# Minibinder design against a Chitinophagaceae transposase IS200-like domain-containing protein

Target sequence: MAIKLKQSDIYSTYFITFTCIEWISLFDITNGYDLVYSWFSVLKKENNADVIAFVIMPNHLHVIIHFPEQGFDLNTIIANGKRFMAYQIINRLEAAENEELLSHLESLVTLRERKKGQIHKIFKDSFDAKPIFSQKFLIQKINYVHYNPVTGKWMLAKNFIEYEHSSTSFYENRLVKHFRPMHYMDL

Starting binder: MDFSDKNSKEYAKLFAKQFAKVMKNGGDNKDDVDFLKFLARVFGDEQFEFFKKNTDQSDFLDKILKQ

Predicted complex (target, then binder):
């Protein structure tokens, strides 16, 4: 019988996106950037995984994660990260008494999700974990991540190096703001 | 990891709530146990040991986190 290989048995590096439901700026509204950094720290503790590059936008997150060991359960890792951030975002909205937003987020829960015990919808359900096959594509994705705060409608900083919740300053100037990534050349 | 007093209180509430959920089902829901293990890692060793010293259910907690 042929053995089916999981993505985690073949690929070590993934480009991952968490998107807030309806693109609502939930990270900014709740000042929830520390929740993402807490998740990054668990990745190191639990999976010996390294964050290569990241950007935390007001309404979504991009991260590149390298897993040095095979056999990790990527779906569980992502699900736990989303569940942790979602619970804490909800707790902060409750503490701020933001009842209009809480009521709206409740209205977005599907019947299926409600039967599983979900009360509020925080993140889109999309599967935004894409393997990175080569160093060339890795560098392209790092650039994509770093330019996110200064492209499109975003003007979060004067230039892409200045944005606080990004690995850009580390790559450009070796300046660590909130979380030290692993440089891709040190893998 | 250095947490503020506010963040420590938030995490303690979430951890306690999840632990109560796991206790209610006797540790039979794998996804709930996996999430409790995740939260223990977020909590950090110092804060986790403080929680463990202040609960009546430390033996059950140890059993669940080892499985």

Nothing was measured: all structures and effects below came from computational prediction.

## Mutant 1

Binder phenylalanine 38, in helix 2, was changed to tryptophan. The starting design had no reliable placement, so its contacts were unknown. The predicted outcome was a large gain of affinity, and the mutant became the incumbent. Trp38 rested against target Val42, Asn80 and Phe84, its broader ring probably anchoring the helix.

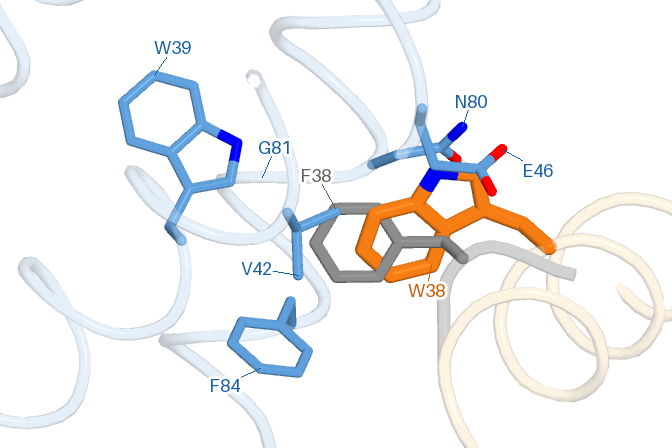
Phenylalanine 38 to tryptophan near target Val42, Asn80 and Phe84, with the old side chain gray, the new one orange and target residues blue. Here and below, any dashes link polar atoms that lie close in one sampled model; the text goes by what most predictions agree on, which may be fewer bonds.

## Mutant 2

In helix 1, lysine 13 went to serine and lysine 17 to arginine. Both lysines had touched target Asn91; Lys17 also hydrogen-bonded to it and formed a salt bridge with target Glu94. Against the incumbent, the pair was predicted to give a poorer binder. Both new residues hydrogen-bonded to Asn91 and the salt bridge survived, so lost packing may have been the cost.

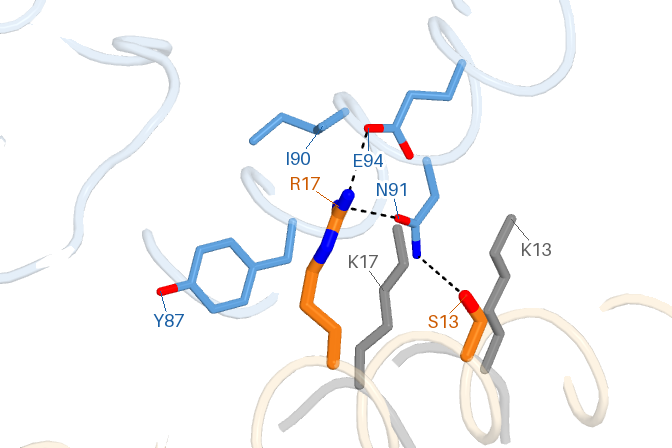
Lysine 13 to serine and lysine 17 to arginine near target Asn91 and Glu94.

## Mutant 3

Binder tyrosine 11, which lay against target Phe84, became phenylalanine. Modelled binding improved on the incumbent, and the change was kept. Phe11 held the same contact, while binder Met1 and Lys13 lost theirs. The contacts did not explain the gain, though dropping a hydroxyl may have suited this nonpolar spot.

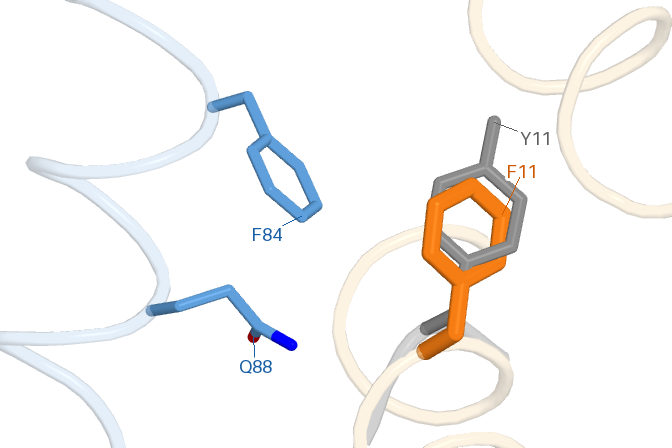
Tyrosine 11 to phenylalanine near target Phe84 and Gln88.

## Mutant 4

Leucine 14 went to alanine and arginine 41 to methionine. Leu14 had packed against target Phe84, Tyr87 and Gln88; Arg41, in helix 2, had a salt bridge with target Glu46 and a backbone hydrogen bond with target Lys45. The predicted outcome was a large loss of affinity. No dependable pose remained, and removing either the bulk or the charge could have contributed.

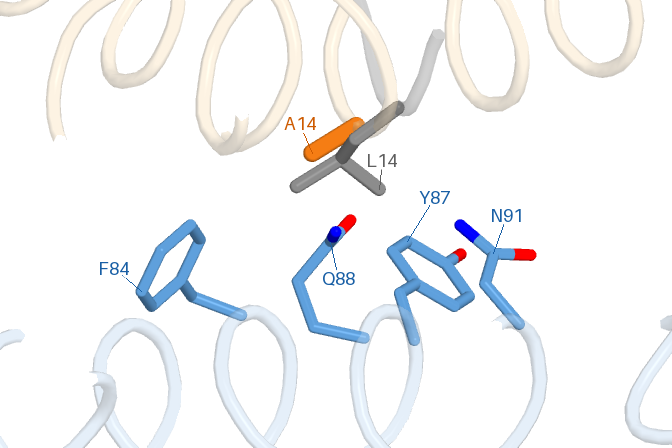
Leucine 14 to alanine near target Phe84, Tyr87, Gln88 and Asn91.

## Mutant 5

Phenylalanine 35, in helix 2 against target Arg83, Phe84 and Tyr87, became lysine. This was predicted to leave a far poorer binder than the incumbent. The model could not place it reliably, plausibly because a positive charge had replaced a ring beside an arginine and aromatic side chains.

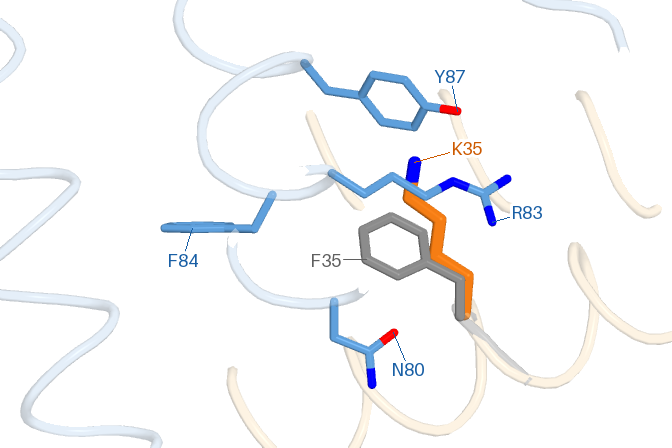
Phenylalanine 35 to lysine, laid onto the earlier pose, near target Asn80, Arg83, Phe84 and Tyr87.

## Mutant 6

Lysine 17, the partner of target Asn91 and Glu94, was changed to serine. Computed binding regressed from the incumbent. Ser17, short and uncharged, made no lasting contact. New packing by binder Lys13 and Gln18 apparently did not make up for the lost hydrogen bond and salt bridge.

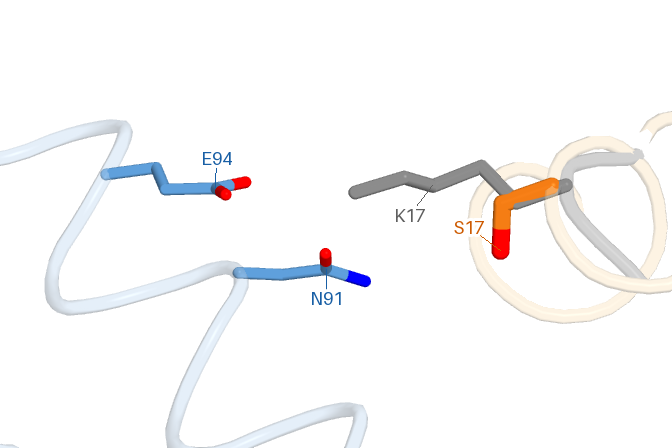
Lysine 17 to serine near target Asn91 and Glu94.

## Mutant 7

Phenylalanine 11, on target Phe84, returned to tyrosine, and arginine 41, engaged with target Lys45 and Glu46, became leucine. The prediction was a large loss of affinity, with no trustworthy pose. Mutant 1 had docked with Tyr11 and differed only at position 41, which pointed to the missing arginine and, probably, its salt bridge.

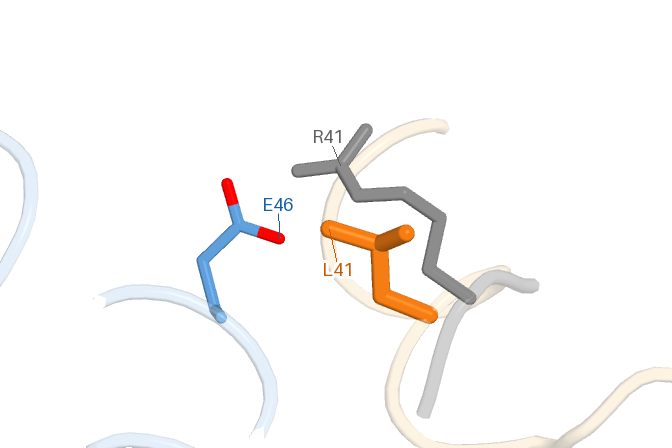
Arginine 41 to leucine near target Glu46.

## Mutant 8

Phenylalanine 35, still against target Arg83, Phe84 and Tyr87, became tyrosine. Relative to the incumbent, the mutant was predicted to bind far more weakly. A single added hydroxyl left the placement uncertain. Together with the lysine result, this suggested a snug site intolerant of polar tips.

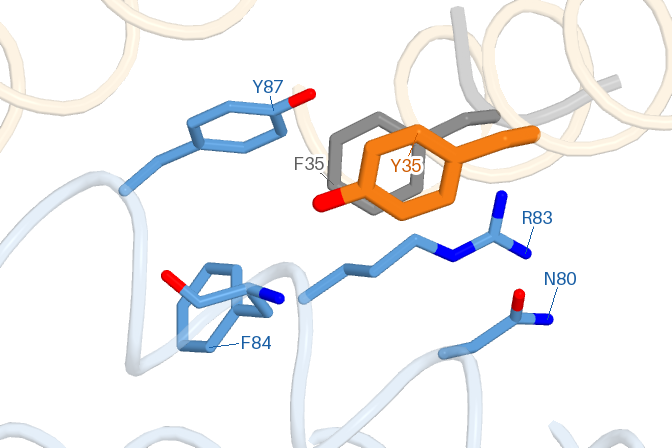
Phenylalanine 35 to tyrosine near target Asn80, Arg83, Phe84 and Tyr87.

## Mutant 9

Lysine 17 went to histidine and lysine 21 to aspartate. Lys17 had engaged target Asn91 and Glu94, and Lys21 had hydrogen-bonded to target Tyr87. Modelled binding fell far below the incumbent's. Neither replacement held a contact, and binder Phe35 slipped off target Phe84. Shorter reach and lost positive charge near Glu94 were likely causes, though the two changes could not be separated.

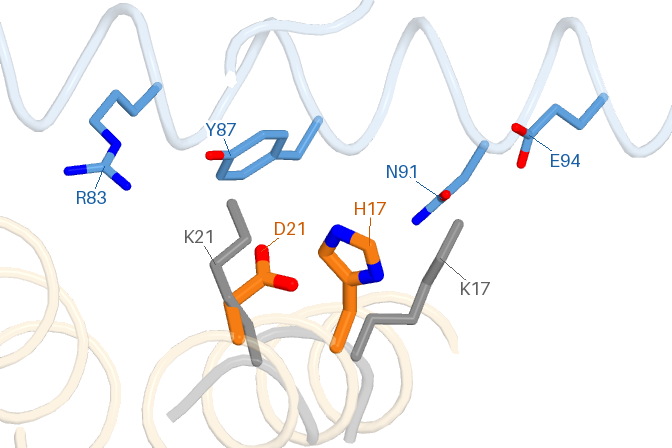
Lysine 17 to histidine and lysine 21 to aspartate near target Arg83, Tyr87, Asn91 and Glu94.

## Mutant 10

Glutamate 10 and leucine 14 both became alanine. Glu10 had formed a salt bridge with target Arg92 while sitting near the like-charged target Asp34; Leu14 had covered target Phe84, Tyr87 and Gln88. The predicted outcome was a large loss of affinity. Both alanines touched Phe84 and Ala10 made a backbone hydrogen bond with Gln88, but binder Arg41 lost its bond with target Lys45. Methyl groups probably could not replace the salt bridge and broader packing.

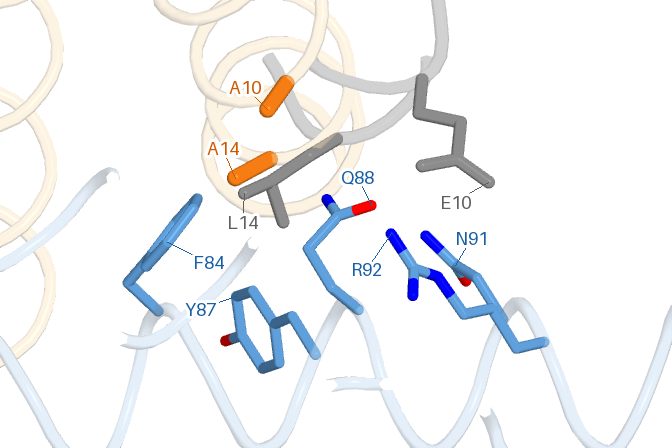
Glutamate 10 and leucine 14 to alanine near target Phe84, Tyr87, Gln88 and Arg92.

## Mutant 11

Leucine 14, on target Phe84, Tyr87 and Gln88, was changed to asparagine. Against the incumbent, this was predicted to yield a poorer binder. Asn14 touched only Gln88, and binder Phe35 lost Phe84. In this pose, a polar amide seemed a poor match for the aromatic surface.

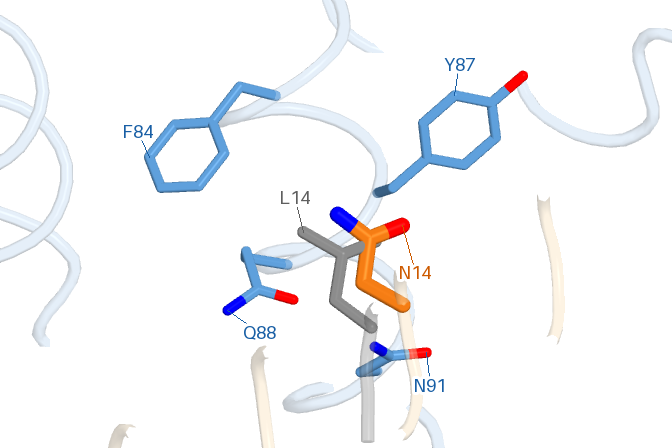
Leucine 14 to asparagine near target Phe84, Tyr87, Gln88 and Asn91.

## Mutant 12

Leucine 14, with those same contacts, went to alanine on its own. Computed binding was a step back from the incumbent. Ala14 reached only target Tyr87, and new contacts from binder Gln18 and Lys21 apparently did not offset the missing bulk. The loss was milder than in mutants 4 and 10, implying that the changes to Arg41 and Glu10 had added costs there.

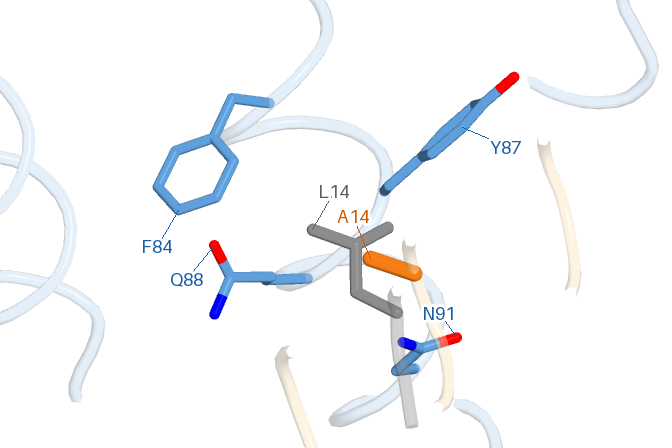
Leucine 14 to alanine near target Phe84, Tyr87, Gln88 and Asn91.

## Mutant 13

Phenylalanine 3, in a loop, became valine, and valine 22, in helix 1, became aspartate. Neither had been in regular contact with the target. The predicted outcome was a gain of affinity, and both changes were carried forward.

The binder shifted. Asp22 formed a salt bridge with target Arg83 and hydrogen-bonded to target Tyr87, while Val3 stayed clear. Binder Phe15 settled onto target Phe84 and Tyr87, Leu14 left Phe84 and met target Asn91, and Glu10 lost both charged neighbours. Asp22 was the likelier cause, but was not isolated here.

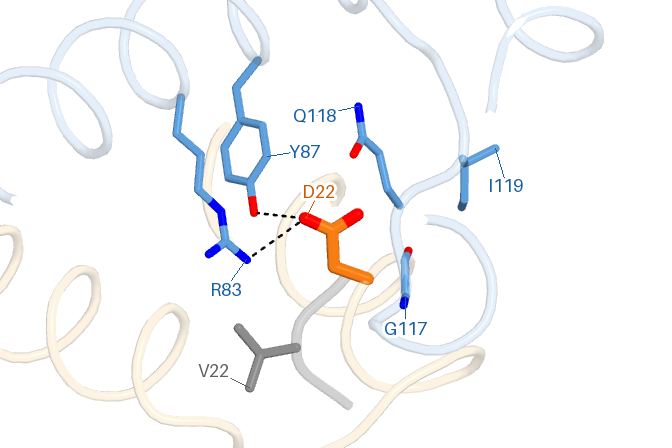
Valine 22 to aspartate, with the old binder laid onto the new pose, near target Arg83, Tyr87 and Gly117.

## Mutant 14

Phenylalanine 11 went to isoleucine and phenylalanine 15 to valine. Both rings had touched target Phe84 and Gln88, and Phe15 also Tyr87. The pair was predicted to make a better binder, which replaced the incumbent.

Both positions kept Phe84, and Val15 kept Tyr87. Binder Phe43 now reached Phe84, Asp22 reached target Gly117, and Leu14 gained a backbone hydrogen bond with target Asn91. Smaller nonpolar side chains may have let the helices sit closer, though neither change could be credited alone.

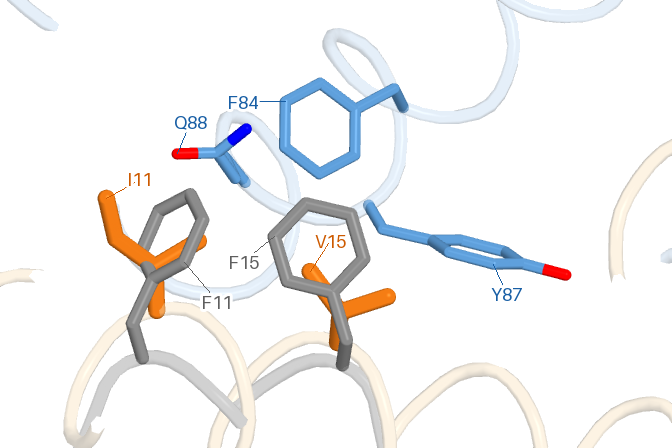
Phenylalanine 11 to isoleucine and phenylalanine 15 to valine near target Phe84, Tyr87 and Gln88.

## Mutant 15

Aspartate 22, hydrogen-bonded to target Tyr87 and touching Gly117, returned to valine. Modelled binding regressed from the incumbent. Val22 lost touch with the target and the pose shifted: binder Glu10 regained its earlier neighbours, Leu14 left target Asn91, and Val15 left target Phe84. This suggested that the aspartate had held helix 1 in its newer position.

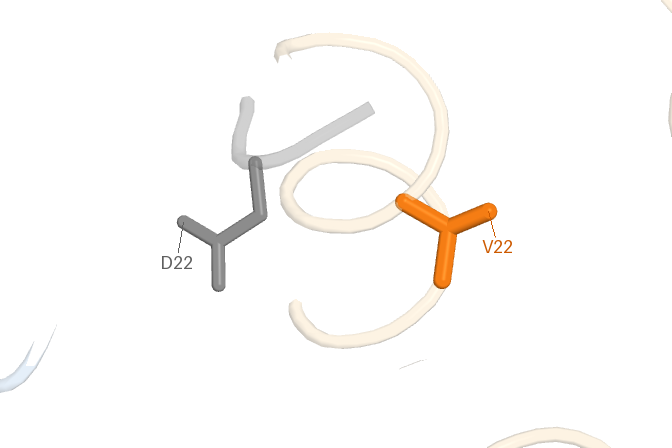
Aspartate 22 to valine, with the old binder laid onto the new pose and no target residue close enough to draw.

## Mutant 16

Leucine 14, now packed against target Asn91 with a backbone hydrogen bond to it, became asparagine. The prediction was essentially no change in affinity, and the incumbent stayed. Asn14 kept both contacts. The same change had been costly in mutant 11, probably because the position then faced aromatic rings rather than a polar amide.

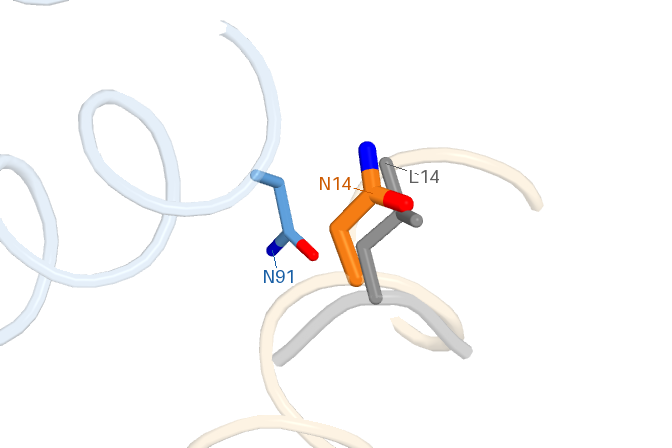
Leucine 14 to asparagine near target Asn91.

## The overall best design

Mutant 14 finished best, with a confidently modelled interface and far stronger predicted binding than the start. It carried Val3, Ile11, Val15, Asp22 and Trp38.

Final binder: MDVSDKNSKEIAKLVAKQFAKDMKNGGDNKDDVDFLKWLARVFGDEQFEFFKKNTDQSDFLDKILKQ

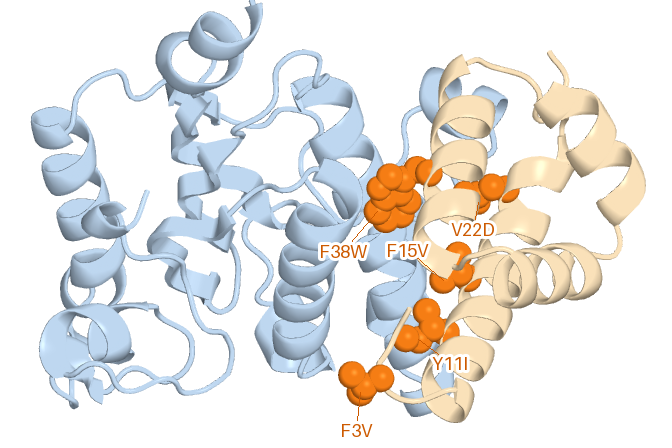
The final complex, with the target pale blue, the binder pale orange and side chains that differ from the start as orange spheres.

## What the predictions favored

The predictions favored nonpolar cover over target Phe84 and Tyr87. Binder Trp38 and Phe35 were central, joined by compact side chains at 11 and 15 and by Phe19, Leu39 and Phe43, which were never varied.

Around that core, they favored matched polar partners: binder Arg41 for target Glu46, Lys17 and Lys21 near target Glu94, and Asp22 for target Tyr87. Binder Gln18 and Asp32, also untested, engaged target Asn91 and Arg83 respectively.

They disfavored a hydroxyl or charge at binder position 35, short side chains at 17, and nonpolar replacements at 22 or 41. Position 14 depended on the pose, preferring leucine against the target's rings but accepting asparagine beside Asn91.